# A helical minibinder on a Gemmata TIGR03067 domain

The surface covered by this binder was a stretch of hydrophobic and aromatic side chains on the target's strands, bordered by a charged loop on one side and proline-rich loops on the other. The target was a TIGR03067 domain-containing protein from Gemmata, possibly a single domain of it. The structures and the effects on binding were all computed, and none was measured.

Target sequence: MWYFAIRTPEPRDDFGRFQGEWKLTVADREKQMPITVRVSGDKWTWLVGGTDQKRYAMTLRPDTNPKEIDLTQLTADDAPLQERRGESTGAVVLRGIYTIEGDKAKLVTAPSPLPRPTTFDADDGPPVWVLELQGR

Starting binder, 67 residues: SEKDEKFLKKVLSKEKYEKLKKHIKKSEKEFKEKGKDVDVMANAALFVQPTGNADEAIELLEKLAKQ

Predicted structure:
Amino acid sequence: MWYFAIRTPEPRDDFGRFQGEWKLTVADREKQMPITVRVSGDKWTWLVGGTDQKRYAMTLRPDTNPKEIDLTQLTADDAPLQERRGESTGAVVLRGIYTIEGDKAKLVTAPSPLPRPTTFDADDGPPVWVLELQGR
Amino acid sequence: SEKDEKFLKKVLSKEKYEKLKKHIKKSEKEFKEKGKDVDVMANAALFVQPTGNADEAIELLEKLAKQ
Repeated sequence: MWYFAIRTPEPRDDFGRFQGEWKLTVADREKQMPITVRVSGDKWTWLVGGTDQKRYAMTLRPDTNPKEIDLTQLTADDAPLQERRGESTGAVVLRGIYTIEGDKAKLVTAPSPLPRPTTFDADDGPPVWVLELQGR
Repeated sequence: SEKDEKFLKKVLSKEKYEKLKKHIKKSEKEFKEKGKDVDVMANAALFVQPTGNADEAIELLEKLAKQ
């Protein structure tokens, strides 16, 4: 029966739920220009002005509460971007928490070595990302 | 917004924040010339968040305004 063979099953895990093209804005702001984010496998690509501007590798911990996400910034060659921190060098990692349900996701991140956010509601925290799925 | 301004002031030096704010106003004017009323401060906060790099954020704001 071709209907069942053609119909794409629902994603079974959050890694699958993130796949696709998303519109990214900052939560609770009006009148923004959204950013396009393409997620393919573990790779995130920010498109600004129609061109690839930033890439990340995604790692998920969906069994924590809140659920955790790491985004490791990549070079153009998909190697972890290294940044000098005084006398040491380390990967640029956004450590965050997320929710994802249906066509919507929400994230808040902080760059290492800052601690992972524990809430979406911090008064002076980093911007909260809202993602709206545009297509898979 | 006021929350985005607070965040940017927290993560940037005064000099870098004032530089960025000048470019936020420039970008808002450019959008307005295209008939769009855009709160660019929110986009700026999003672009600064990963690295705290105001110069990189300015480059991204310029690209955003051109689309």

The binder's helix 3 lay across the target's L24, V26, I35, W46 and W129. Helix 1 reached the target's R29, D124, P126 and P127, while helix 4 sat against its V48, Q53 and K54. Each variant was built on the running best and compared with it, and all mutations were in the binder.

## The C-terminus and helix 3

Q67→L replaced the binder's last residue, which rested against the target's G49 and hydrogen-bonded to its backbone. For this binder, the mutation was predicted to hinder binding. Leucine still touched G49 but had no polar group to offer, so the missing hydrogen bond probably accounted for the loss.

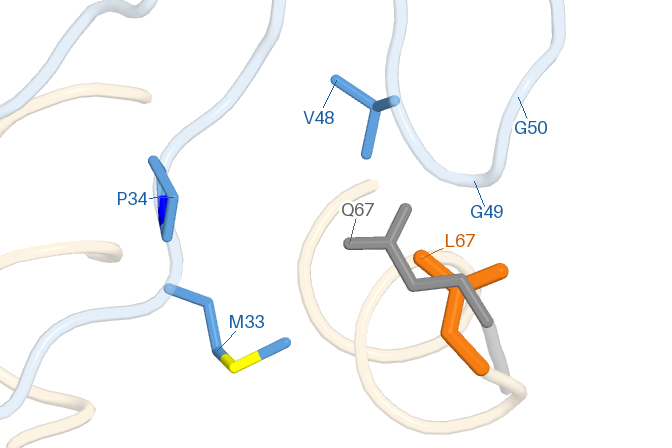
Q67→L near the target's V48, G49 and G50, with the old side chain gray, the new one orange and target residues blue. Each close-up shows one of several predicted models, with close polar atoms joined by dashes; the text goes by what most predictions agree on, which may be fewer bonds.

Next came K6→R + F47→V + Q49→W + Q67→N. On the target, the lysine had touched D124, the phenylalanine I35, W46 and V48, and the terminal glutamine G49; the binder's Q49 had hydrogen-bonded to T109 and W129. The predicted outcome was a loss of affinity. Tryptophan lay against the target's T109–P111, P126 and P127 without those bonds, valine and asparagine only grazed the surface, and arginine made no lasting contact. Any of these changes could have contributed.

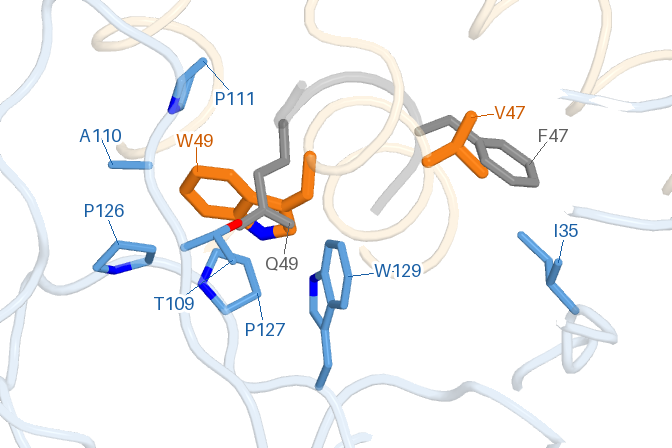
Q49→W and F47→V, with the target's I35, T109, P111, P127 and W129.

T51→S removed a methyl group from a helix 3 residue that only brushed the target's Q73. Predicted affinity rose, and this variant became the running best. The serine held no consistent contact with the target, so the contacts did not explain the gain.

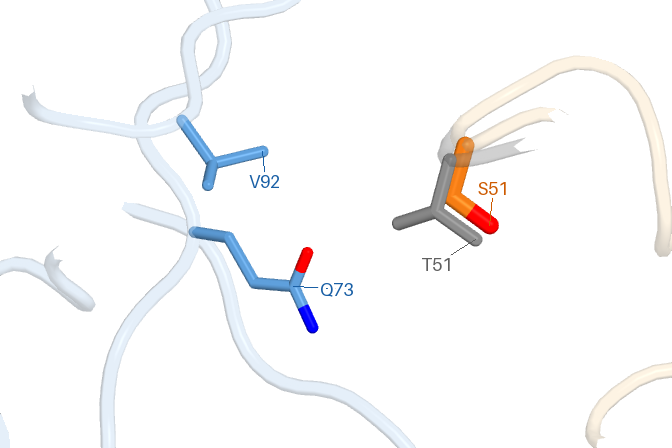
T51→S beside the target's Q73 and V92.

V11→Y + D37→E + D39→N + P50→I spanned helix 1, the loop before helix 3, and helix 3 itself. The valine had no regular partner. The binder's D37 formed a salt bridge with the target's K31, D39 paired with K31 backbone to backbone, and P50 touched the target's W46 and L94. Together the mutations were predicted to help binding greatly, and all were carried forward.

Tyrosine reached the target's P111 and L114 and hydrogen-bonded to the S112 backbone. Asparagine kept the pairing and added a bond to the target's E30 backbone, while glutamate gave up the salt bridge. Isoleucine nestled among the target's W46, K54, L94 and W129, and its backbone bonded to Y56, plausibly using the amide hydrogen that proline lacks. The credit could not be assigned to any one mutation.

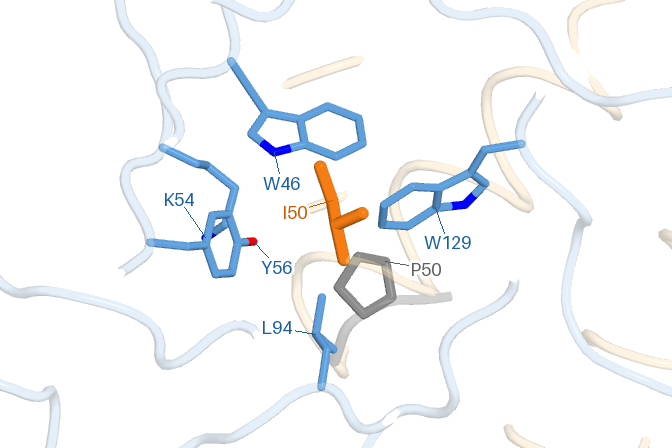
P50→I among the target's W46, K54, Y56, L94 and W129.

## Helix 3 against the strands

A45→F put a ring where alanine had just reached the target's P127. The prediction was a large loss of affinity. Phenylalanine contacted the target's R29 and P127, but the binder's K3 and Y11 lost their bonds to the target's A122 and S112 backbones. The ring probably crowded the site and shifted helix 1.

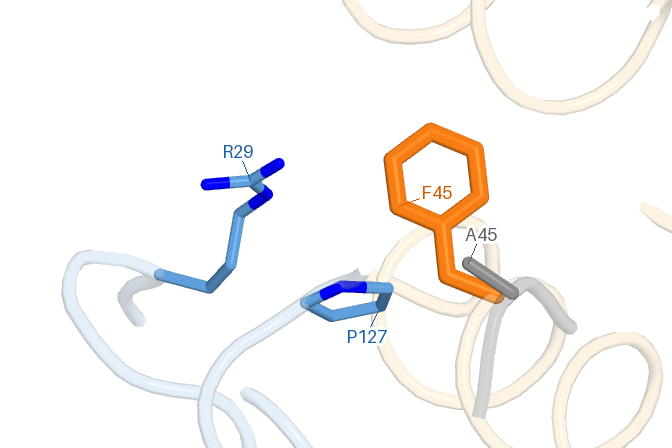
A45→F with the target's R29 and P127.

Q49→K changed the glutamine that now hydrogen-bonded to the target's T109 and W129 side chains and to the T109 and P127 backbones. Modelled affinity fell sharply. Lysine kept much of the packing and the P127 bond, but lost the bonds to T109 and W129. An amide both donates and accepts hydrogen bonds, whereas lysine only donates and brings a charge, which probably suited this site poorly.

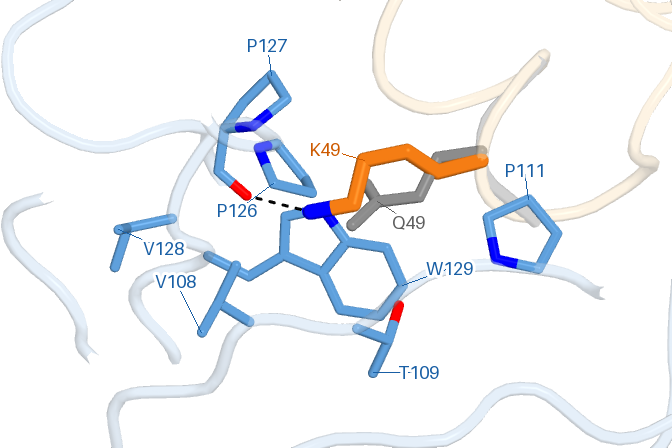
Q49→K with the target's T109, P126, P127 and W129.

L46→N made a polar residue of the leucine seated among the target's L24, V26, W46 and W129. It was predicted to hinder binding severely. Asparagine still touched V26 and hydrogen-bonded to W129, but left L24 and W46. That bond apparently could not pay for putting an amide in a greasy patch and giving up its packing.

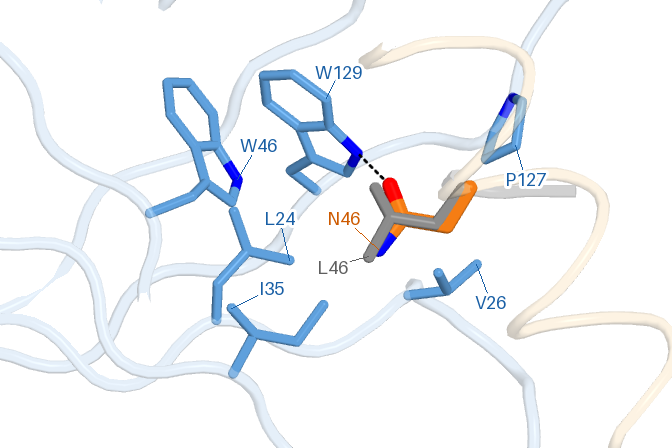
L46→N among the target's L24, V26, W46 and W129.

## Helix 1, the connecting loop and position 49

In S1→D + F7→N + V38→T + N39→R, the serine had bonded to the target's R29, the phenylalanine had covered G125–P127, the valine had touched M33, and the asparagine had held the E30 and K31 backbones. The predicted outcome was a steep drop in affinity. Aspartate found no stable partner, the new asparagine bonded only to the target's G125 backbone, threonine made glancing contacts, and arginine kept just the K31 pairing. Losing an aromatic ring against prolines was one plausible cause among several.

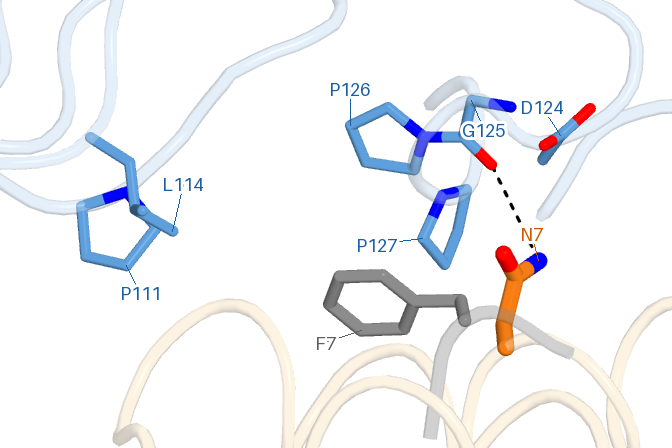
F7→N beside the target's G125, P126 and P127.

E37→N removed the charge from a loop residue that only skimmed the target's K31. Predicted affinity held about steady, and the running best kept its glutamate. Asparagine skimmed K31 in the same way, suggesting that the charge had been doing little.

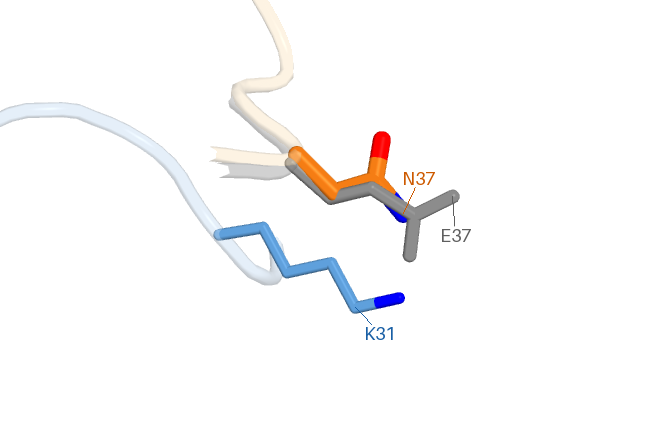
E37→N next to the target's K31.

Q49→I put a branched hydrocarbon in place of the glutamine bonded to the target's T109, P127 and W129. This was predicted to weaken binding greatly. Isoleucine lay against the target's P111, P126 and P127 with no hydrogen bonds. As with lysine, packing seemed a poor substitute for the amide's bonds to T109 and W129.

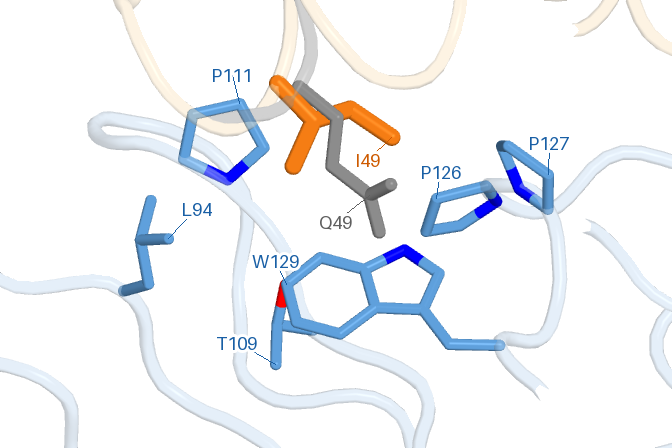
Q49→I with the target's T109, P111, P127 and W129.

## The flanks and position 50

Y11→F + F47→E + L60→A + L64→F altered the tyrosine on the target's P111–L114 loop and the hydrophobic residues around its V48, which also reached I35, Q53 and M33. The calculation gave a large loss of affinity. The binder's F11 kept its packing but lost the bond to the target's S112. Glutamate hardly reached V48, alanine lost contact, and the binder's F64 touched only M33. Uncovering V48 and bringing a charge near it probably hurt, though the mutations were not separated.

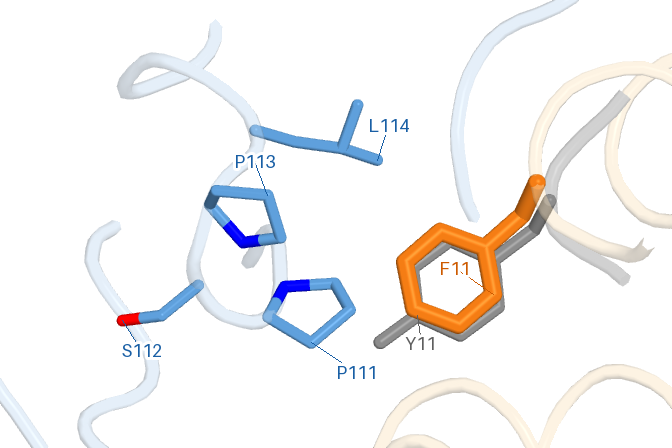
Y11→F against the target's P111, S112 and L114.

K10→D + E37→P + A42→G + I50→L followed. The lysine had formed a salt bridge with the target's D124, the glutamate had grazed K31, the alanine had touched R29, and the isoleucine had sat by W46 and W129. Computed affinity fell a long way. Aspartate put like charges together at D124, proline leaned on K31, and glycine's backbone bonded to R29. Leucine kept both tryptophans and the bond to the target's Y56, but lost K54 and L94. Charge repulsion and a helix loosened by glycine were both plausible causes.

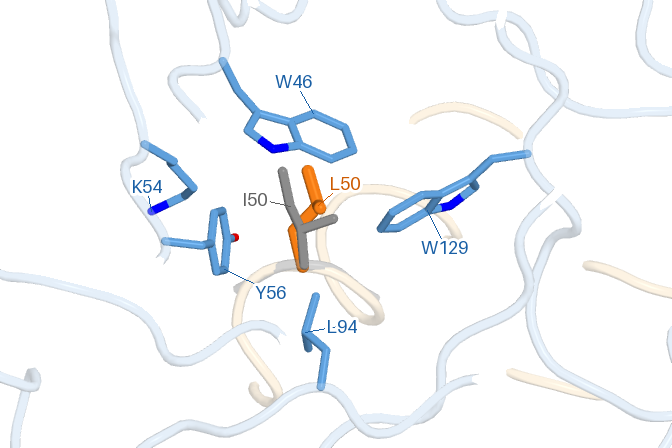
I50→L among the target's W46, K54, Y56, L94 and W129.

Y11→D + V38→N + N43→I + L60→H changed the tyrosine on the target's P111 and L114, the valine and asparagine at its M33, and the leucine on its V48 and Q53. The combination was predicted to hinder binding badly. The model could not place the binder reliably, so no new contacts could be read and no single mutation blamed.

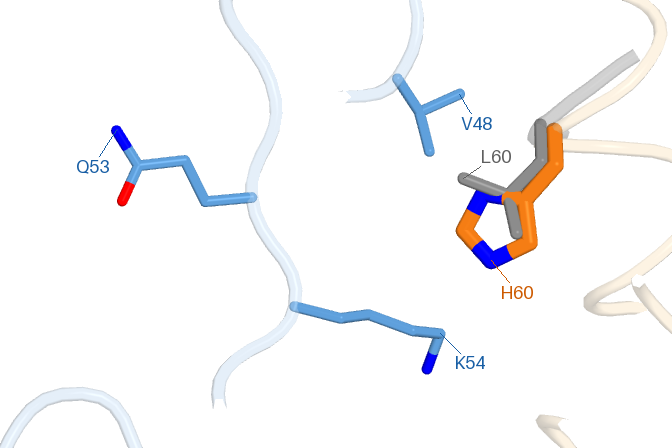
L60→H near the target's V48, Q53 and K54.

Y11→V + E37→D + I50→G + S51→T restored three starting residues and stripped the side chain from position 50. That removed the tyrosine on the target's P111 and L114 and the isoleucine by its tryptophans; the glutamate and serine had made only faint contacts. The prediction was essentially no change in affinity, and the running best stood.

Valine only brushed the target's L114, but aspartate regained the K31 salt bridge. Glycine's backbone bonded to the target's Y56 and Q73, and threonine touched K54 and bonded to Q73 through its backbone. These gains may have offset the lost packing. The variant differed from the start only by D39→N and P50→G, which hinted that the asparagine, the removal of proline, or both had mattered in the earlier large gain.

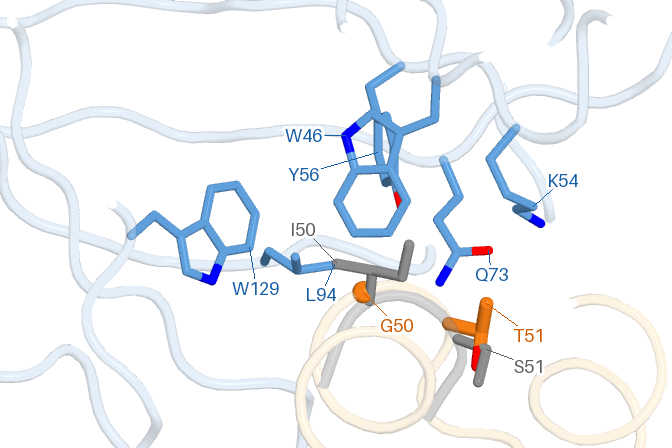
I50→G and S51→T with the target's W46, K54, Y56 and Q73.

## Helix 4 and its neighbors

K63→R exchanged the lysine lying against the target's Q53 for another long, positive side chain. Modelled affinity stayed about level, and the lysine was retained. Arginine kept the contact and added a hydrogen bond to Q53, probably too exposed to be worth much.

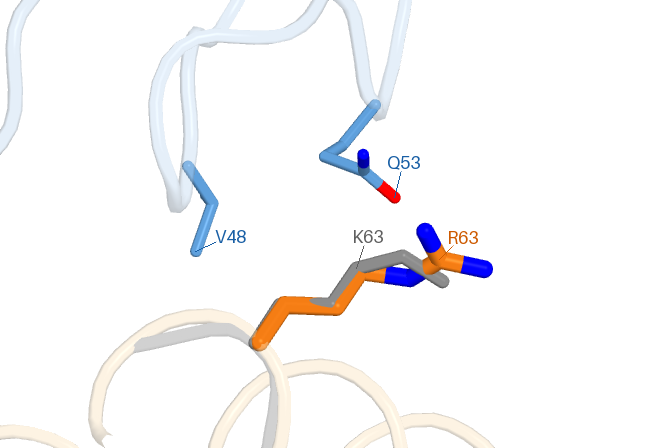
K63→R beside the target's V48 and Q53.

In E37→R + Q49→M + E56→H + L64→F, the first glutamate had skimmed the target's K31 and the glutamine had bonded to T109, P127 and W129. The second glutamate had a salt bridge to the target's K54, and the leucine touched M33 and V48. The set was predicted to hinder binding heavily. Methionine packed without hydrogen bonds, histidine lost the salt bridge, phenylalanine traded V48 for I35, and arginine remained marginal. The result fitted the other replacements of the binder's Q49 without isolating that cause.

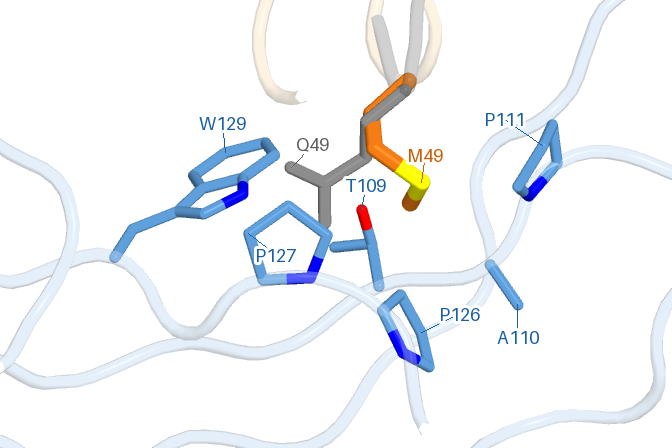
Q49→M with the target's T109, P111, P127 and W129.

L60→F enlarged the leucine resting on the target's V48 and Q53. The predicted outcome was a loss of affinity. Phenylalanine kept V48 but exchanged Q53 for K54, suggesting that a flat, rigid ring fitted this edge less well.

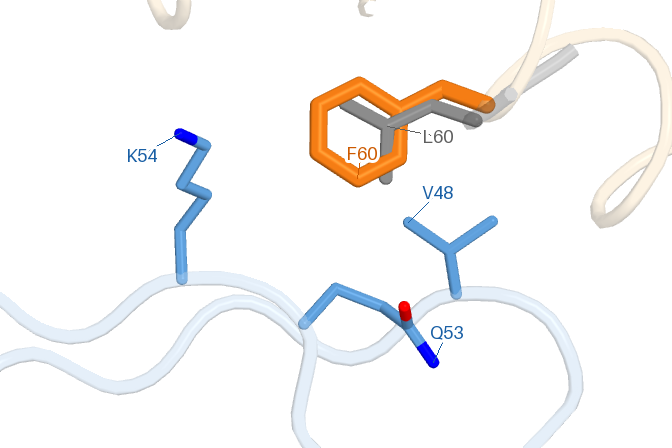
L60→F with the target's V48, Q53 and K54.

## What this surface asks of a binder

The best design carried V11→Y + D37→E + D39→N + P50→I + T51→S. Its modelled interface was confident, and it was predicted to bind far better than the start.

Final binder: SEKDEKFLKKYLSKEKYEKLKKHIKKSEKEFKEKGKEVNVMANAALFVQISGNADEAIELLEKLAKQ

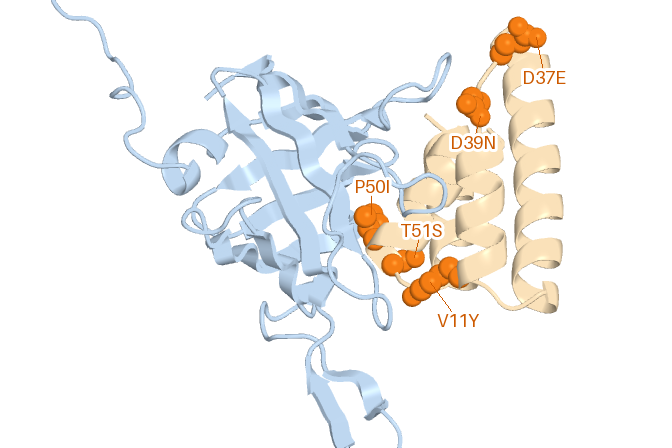
The final complex, with the target pale blue, the binder pale orange and side chains that differ from the start as orange spheres.

The predictions most clearly favored three features of the binder's helix 3: leucine at 46 for the hydrophobic patch around the target's W46, glutamine at 49 to bond with its T109 and W129, and a small residue at 45. At binder position 50, both isoleucine and glycine appeared in well-ranked designs, each with a backbone bond to the target's Y56. At the edges, leucine was preferred to phenylalanine at 60, and glutamine to leucine at 67.

Evidence from combined mutations pointed, less firmly, to keeping the binder's F7 against the target's prolines, K10 opposite D124, N39 along the E30–K31 backbone, and F47 over I35 and V48. The binder's Y11 added contacts but could be dropped alongside other changes, and positions 37 and 63 tolerated similar residues. The predictions argued against bulk at 45, polarity at 46, and any trade of the amide at 49 for charge or hydrophobic packing.